# Interface mutations in a minibinder against a Bacteroidota four-helix bundle protein

A lone tyrosine, offering both an aromatic face and a hydrogen-bonding hydroxyl, marks the binding site on this four-helix bundle protein from Bacteroidota. Beside it runs a strip of phenylalanine and aliphatic side chains, bordered by charged residues.

Target sequence: MDCGHLILSLPTNVVNHAYSAQLIKSSSSVGANYRATRRAKSKADFINKFKIVEEETDESLFFLELIVEFNKEKRDKIAILYKEGEEILKIIVASLKTLRK

Starting 80-residue minibinder: MPKLSEKAYKFLLRVLQIMFEEGDEDVRKAAIELLREFAEEYPPQVLDLIKEVKGLSPSDKEEIKKIVEKAEKIIEEENQ

Backbone model:
């Protein structure tokens, strides 16, 4: 994910620092839990890991919404990341649907 | 469903790869169904590569990785 490049481009202030730290944590957690699926074998294991990824992806979208409110000059870059996050969320939801059948 | 961005297709390919490589038989069946849900949005060359993965066993991790990498290249070329 390209959230790191967005964060590096933001002006340094208290608001951007706080939201950027949360965005880094949630987006890093998405990557970490996605890689942890390498140890999953059963439907239950994959469901558990993908639920965490779903939650962290949704959290990342929320923080992008907050960041755009205070950095409107970056709206186009944020919108690209947001759309990509929405697409990732749709894929995770579809994956969970197929696993729960 | 709207056409996915290049990055989203790559993510989907990685999800399928992990499910085929690491998952049990039930998870692999779920991966095939997931592939079918997105099949209309893939270029035909990508679909042919993904069908090769369906025929591979979980022990063929390196071959599955190569197939995913080829599919990613095809998707990148379609976006030029």
């Amino acid at each position: 994910m390209d959230c790191g490049h967005l964060i590096l481009s933001l002006p340094t202030n208290v608001v951007n620092h706080a939201y950027s730290a949360q965005l880094i944590k949630s987006s890093s957690s998405v990557g970490a839990n996605y890689r942890a699926t390498r140890r999953a074998k059963s439907k239950a294991d994959f469901i558990n890991k993908f639920k965490i990824v779903e939650e962290e992806t949704d959290e990342s979208l929320f923080f992008l919404e907050l960041i755009v409110e205070f950095n409107k000059e970056k709206r186009d870059k944020i919108a690209i990341l947001y759309k990509e996050g929405e697409e990732i969320l749709k894929i995770i939801v579809a994956s969970l649907k197929t696993l729960r059948k | 469903m709207p056409k996915l961005s290049e990055k989203a297709y790559k993510f989907l390919l990685r999800v399928l790869q992990i499910m085929f490589e690491e998952g049990d038989e039930d998870v692999r069946k779920a991966a095939i169904e997931l592939l079918r849900e997105f099949a209309e949005e893939y270029p035909p060359q990508v679909l042919d590569l993904i069908k090769e993965v369906k025929g591979l066993s979980p022990s063929d991790k390196e071959e599955i990785k190569k197939i995913v990498e080829k599919a990613e290249k095809i998707i990148e070329e379609e976006n030029q």

All structures and effects on binding described here come from computation, and none from experiment.

In the starting model, binder helix 1 lays F11, L12, V15, I18 and M19 along a surface that includes target Y34, F46, F50 and I91. Helix 2 brings V27, A30, L34 and F38 against the target's C-terminal helix. Each candidate is made from the reference, the best design so far, and compared with it. Mutations always refer to the binder.

## M19->I + E22->D

The short version for M19->I + E22->D: likely much worse binding. In the reference, binder M19 rests on target F46 and L99, and binder E22 on target R38. Both replacements have less reach, but the candidate cannot be placed reliably, so the cause is uncertain.

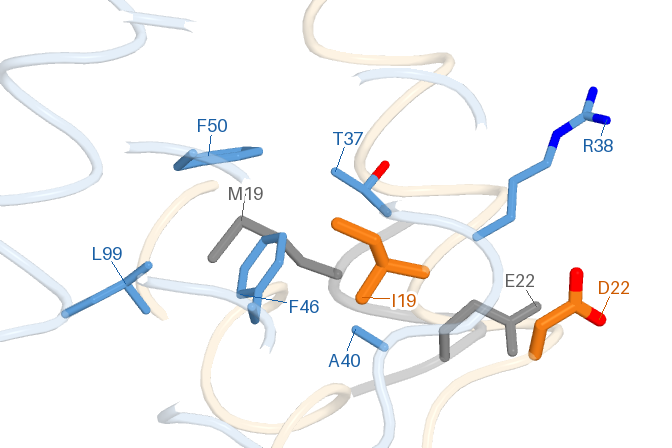
M19->I + E22->D near target R38, F46 and L99, with old side chains gray, new ones orange and target residues blue. Only one of the repeated predictions is pictured each time, with dashes for its possible hydrogen bonds; the text follows the consensus of the predictions, so the two can differ.

## S5->N + L34->S

Assuming the binder acquires S5->N + L34->S, the complex is expected to be far less stable. Binder S5 originally hydrogen-bonds to target E87, while binder L34 covers target A94 and S95. No dependable arrangement emerges afterward; loss of leucine's nonpolar bulk is one plausible reason.

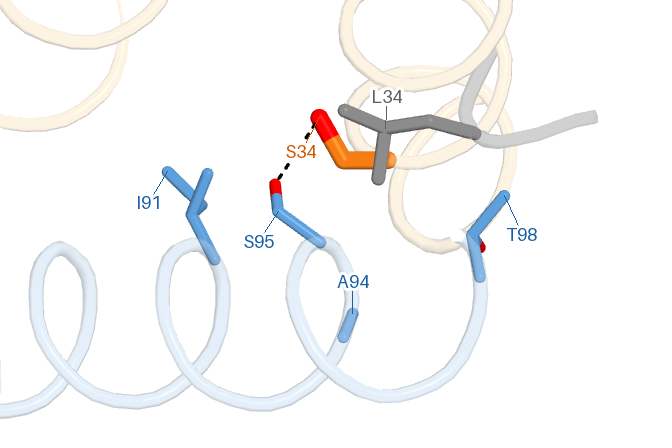
L34->S beside target I91, A94, S95 and T98.

## R14->Q + M19->Q

After R14->Q + M19->Q, the predicted affinity is about the same. Binder position 14 exchanges packing against target Y34 for a backbone hydrogen bond to it. Binder Q19 keeps target F46, loses L99 and hydrogen-bonds to S95, so polar gains may offset lost packing. The reference is unchanged.

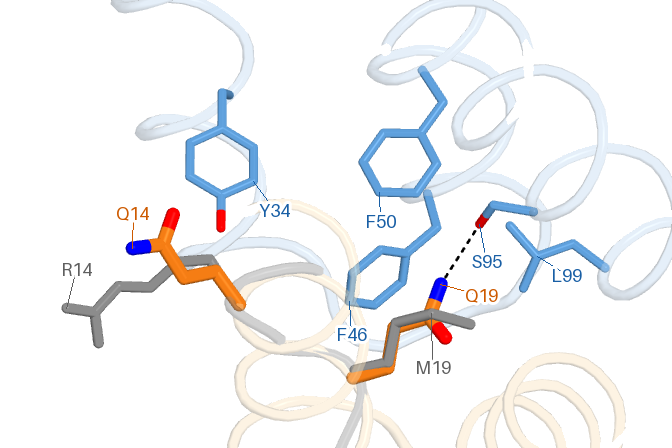
R14->Q + M19->Q with target Y34, F46, S95 and L99.

## L4->N + E22->D

Computed scoring of L4->N + E22->D places it far below the reference. Binder L4 and E22 previously lean on target E87 and R38, respectively, and their replacements' contacts are unresolved. E22->D has now accompanied two large losses, which casts suspicion on it without isolating it.

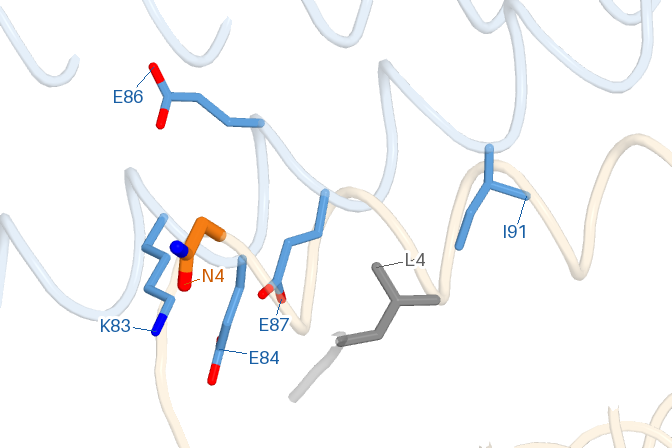
L4->N, superimposed on the earlier design's pose, near target K83, E84 and E87.

## E22->W + F38->V

The model suggests that E22->W + F38->V leaves affinity much lower than before. Tryptophan adds bulk where binder E22 meets target R38, and valine removes the ring lying over target I91 and A94. Either could disturb the fit, but the resulting geometry is too uncertain to tell.

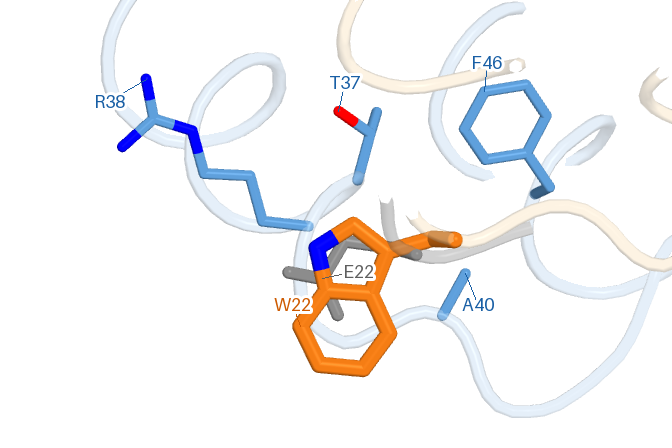
E22->W near target T37, R38, A40 and F46.

## G23->F + A30->M

In short, G23->F + A30->M is predicted to bind worse. Binder G23 only grazes target A40, K41 and F46, whereas binder A30 nestles against target T98 and L99, its backbone hydrogen-bonded to T98. The candidate has no trustworthy placement, so crowding by the larger side chains remains a conjecture.

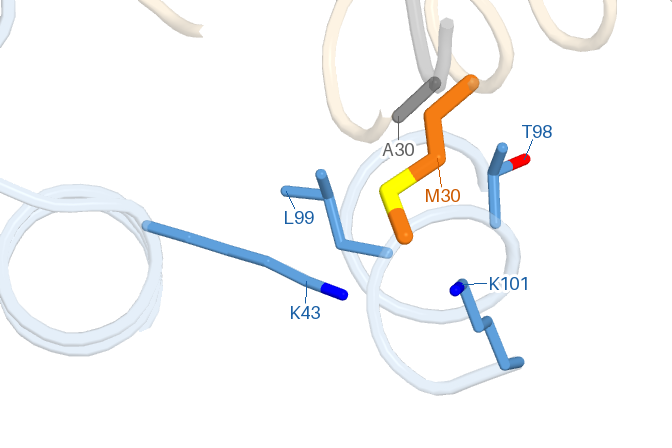
A30->M among target K43, T98, L99 and K101.

## V27->A + L34->R

With V27->A + L34->R, the complex is expected to be much less stable. Binder V27 normally contacts target S42, K43, F46 and L99, which alanine would cover less fully. Arginine brings charge to leucine's seat on target A94 and S95. Both are plausible penalties, although the new contacts cannot be established.

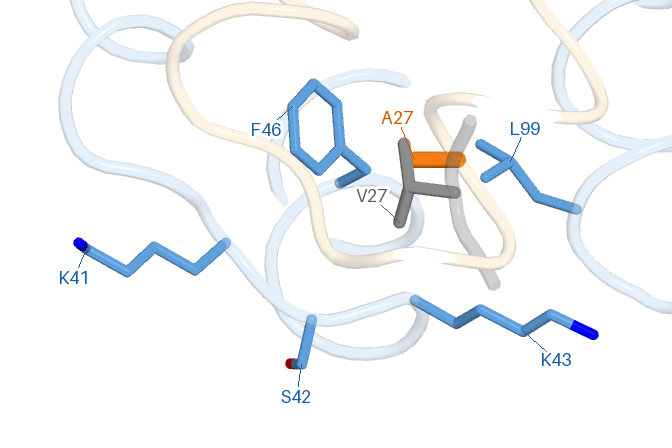
V27->A, overlaid on the earlier design's pose, with target S42, K43, F46 and L99.

## I18->D + E22->S

After I18->D + E22->S, the predicted affinity is much higher, and this candidate becomes the reference. Binder I18 lies against target Y34, T37, R38 and F46; D18 instead hydrogen-bonds to Y34 and stays against R38, whose positive charge should suit a carboxylate. Binder position 22, now serine, shifts its contacts from target R38 to K41 and F46.

Elsewhere, target Y34 gains a hydrogen bond from the backbone of binder R14 and packing from binder V15, and binder Y42 hydrogen-bonds to target K90. Binder K7, D24 and D26 lose their respective links to target D2, K41 and K43. Fuller engagement of the target's tyrosine may explain the gain, but neither mutation can be credited alone.

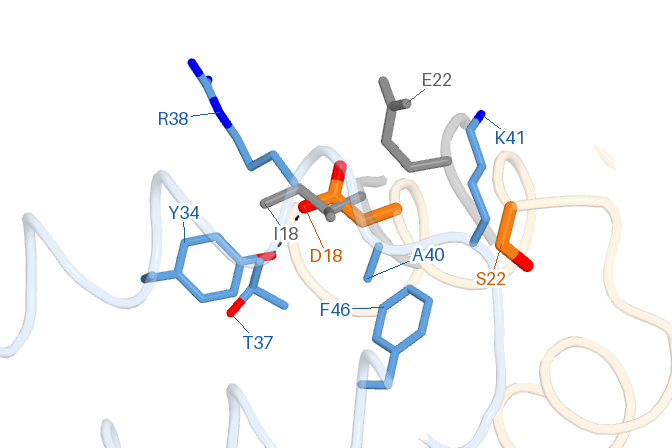
I18->D + E22->S with target Y34, R38, K41 and F46.

## M19->L + A30->H

M19->L + A30->H scores far below the new reference in the prediction. Binder M19 and A30 both touch target L99, along with F46 and T98, respectively. A branched chain and an imidazole ring might fit poorly there, but no reliable complex is available to confirm it.

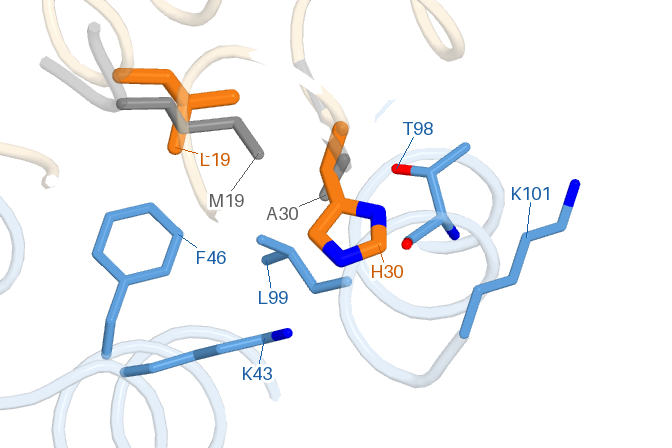
M19->L + A30->H around target F46, T98 and L99.

## E33->D + D60->E

The model suggests that E33->D + D60->E raises affinity, and both mutations are carried forward. Binder D33 preserves the glutamate's contact with target T98 and its salt bridge to target K101. Binder position 60, in helix 4, has no persistent target contact in either form. Binder F38 gains packing against target K90, but the largely unchanged contacts do not clearly explain the improvement.

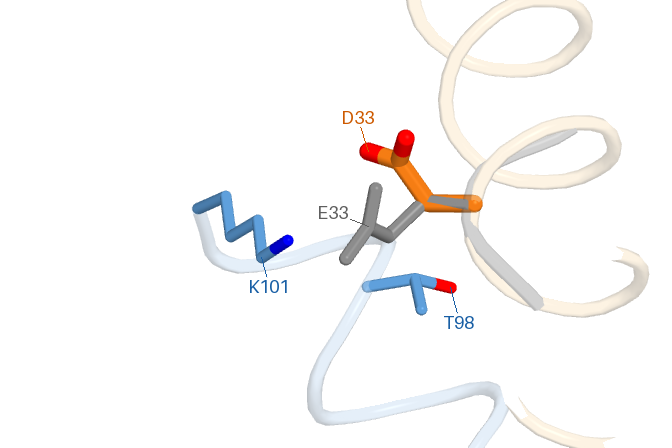
E33->D beside target T98 and K101.

## L12->V + D26->Q

The prediction for L12->V + D26->Q, in brief, is worse binding. Binder V12 still meets target I91, and binder Q26 turns a marginal contact with target K43 into packing. Target K90 trades packing with binder F38 for Y42, and binder D18 reaches target F46. Valine may cover I91 less well, though the contacts leave this open.

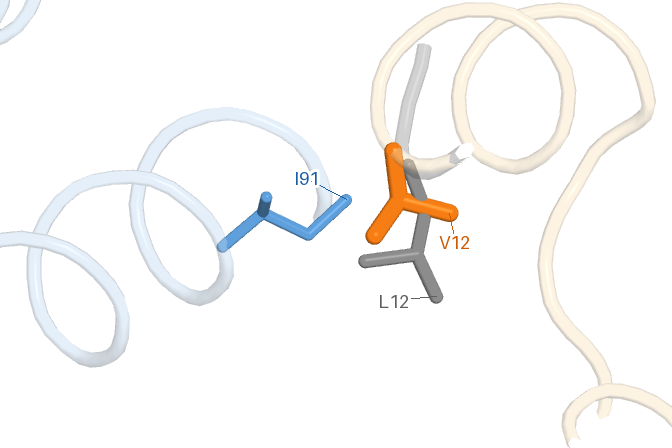
L12->V next to target I91.

## F11->L + D24->Q

If the binder takes on F11->L + D24->Q, the modelled complex is less stable. Binder L11 retains target Y34, I88 and I91 but no longer reaches I92, while loop position 24 remains peripheral. Binder R14 loses its backbone hydrogen bond to target Y34, although binder D26 regains target K43. Phenylalanine probably fills this hydrophobic patch better than leucine.

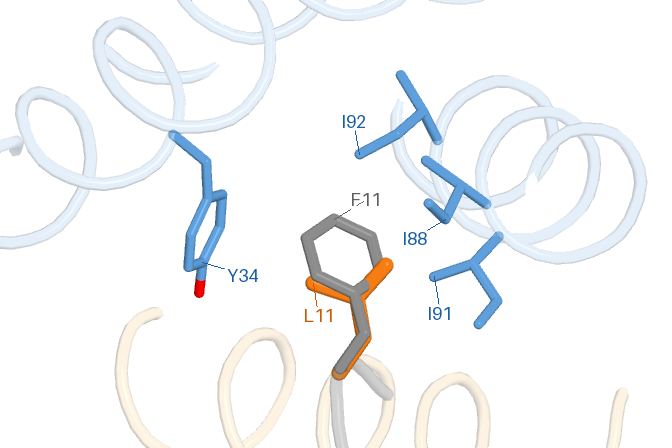
F11->L among target Y34, I88, I91 and I92.

## K3->M + A30->L

After K3->M + A30->L, the computed affinity is much lower. Binder position 3, previously marginal, gains a backbone hydrogen bond to target K83. Binder L30 still touches target T98 and L99 but lacks alanine's backbone hydrogen bond. Binder V27 also loses target L99, and binder D33 loses target T98 and K101, as though leucine wedges the helices apart.

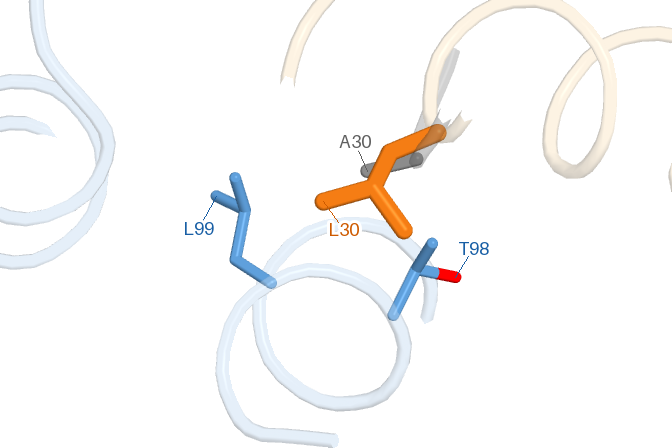
A30->L against target T98 and L99.

## L34->N + F38->I

Computed scoring puts L34->N + F38->I far beneath the reference. Binder N34 keeps target A94 and hydrogen-bonds to S95, but binder I38 scarcely reaches target I91, where phenylalanine spans K90, I91 and A94. Binder Y42 also loses its hydrogen bond to target K90. A new salt bridge from binder E37 to target K97 apparently cannot compensate.

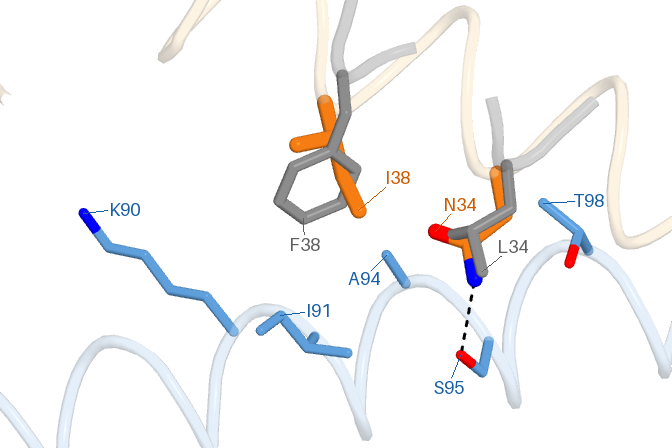
L34->N + F38->I along target K90, I91, A94 and S95.

## K3->H + L4->R

According to the model, K3->H + L4->R leaves affinity much lower. Binder H3 loses lysine's faint contact with target K83 and E87, while binder R4 rests on E87 as leucine does. The distant salt bridge between binder D33 and target K101 disappears, but the local contacts do not explain so large a loss.

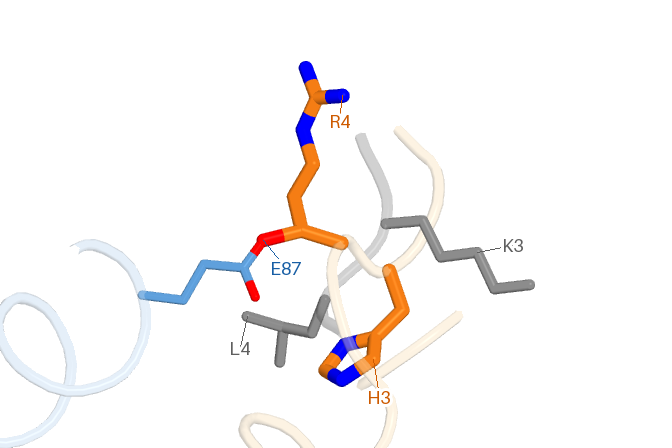
K3->H + L4->R near target E87.

## A30->Y + L34->Q

The short version for A30->Y + L34->Q: much weaker binding is expected. A large ring replaces the methyl group facing target T98 and L99, and an amide replaces the hydrocarbon over target A94 and S95. Crowding and added polarity could both contribute, although the model settles on no convincing complex.

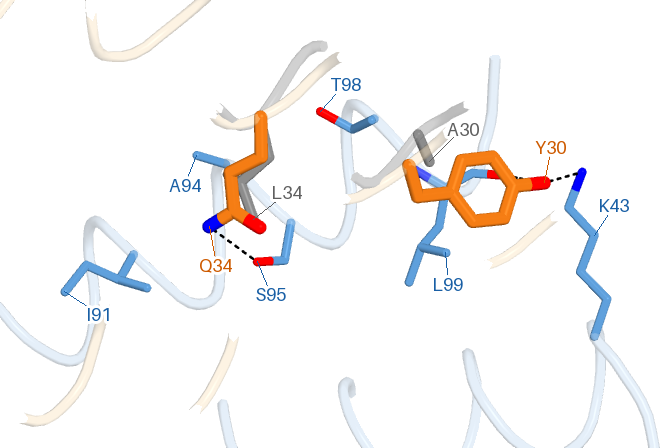
A30->Y + L34->Q with target A94, S95, T98 and L99.

## D18->I + A30->S

Assuming the binder acquires D18->I + A30->S, the complex is predicted to be far less stable. Binder I18 recovers its original packing, but target Y34 loses its hydrogen bonds with binder positions 18 and 14 and its contact with binder V15. Binder S30 keeps alanine's contacts and adds a hydrogen bond to the backbone of target T98, while binder K7 forms a salt bridge with target E84. This points to the network around the tyrosine, although a cost from serine cannot be excluded.

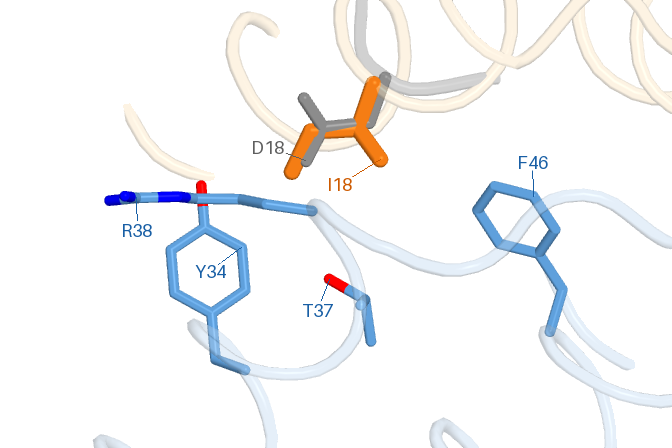
D18->I among target Y34, T37, R38 and F46.

## F11->Y + Y42->R

After F11->Y + Y42->R, the modelled affinity is lower. Binder Y11 keeps all of phenylalanine's partners, whereas binder R42 gives up the hydrogen bond to target K90. Binder F38 and D33 lose target K90 and K101, respectively, though binder D18 gains target F46. Placing arginine near lysine, or a hydroxyl among isoleucines, may be responsible.

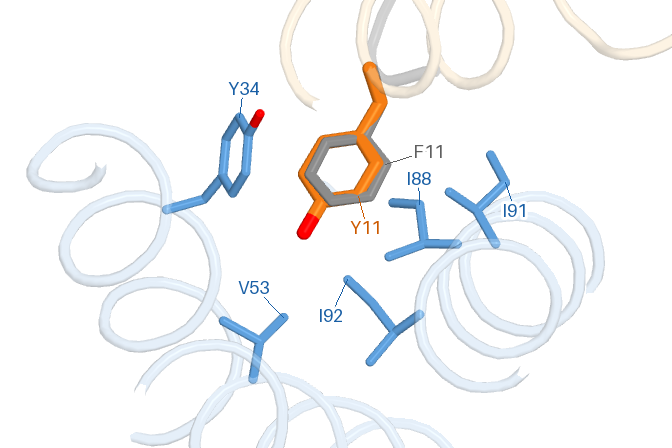
F11->Y with target Y34, V53, I88, I91 and I92.

## I18->D + E22->S + E33->D + D60->E

The best design carries these four mutations and is predicted to bind far better than the starting design, with a confidently modelled interface.

Final sequence: MPKLSEKAYKFLLRVLQDMFESGDEDVRKAAIDLLREFAEEYPPQVLDLIKEVKGLSPSEKEEIKKIVEKAEKIIEEENQ

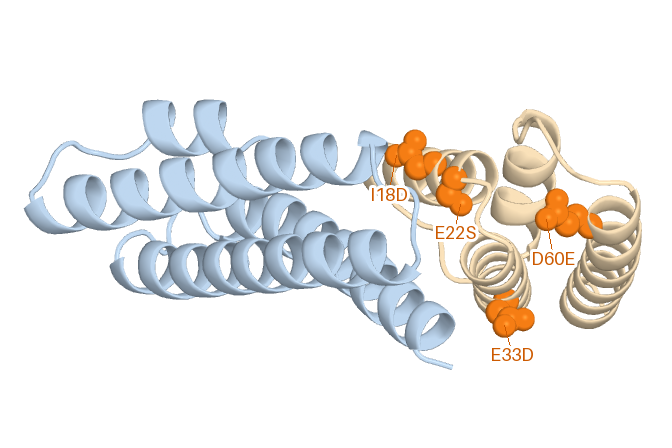
The whole final complex, with the target pale blue, the binder pale orange and side chains that differ from the start as orange spheres.

## What the predictions favor

Because mutations come in pairs, preferences at single positions are inferences. The predictions favor a hydrophobic core on the binder: phenylalanine at 11 against target Y34, I88, I91 and I92, leucines at 12 and 34, valine at 27, and phenylalanine at 38 across target K90, I91 and A94. Binder position 19 accepts methionine or, alongside Q14, the similarly long glutamine. Position 30 fares best as alanine, which seems to let helix 2 lie close to target T98 and L99.

Around this core, they favor specific polar partners: aspartate at binder position 18 for target Y34 and R38, together with a small serine at 22; aspartate at 33 for target K101; and tyrosine at 42 for target K90. The binder changes to avoid are bulk at 30, polar or charged residues at 34, smaller aliphatic side chains at 11 and 38, and a return to isoleucine at 18.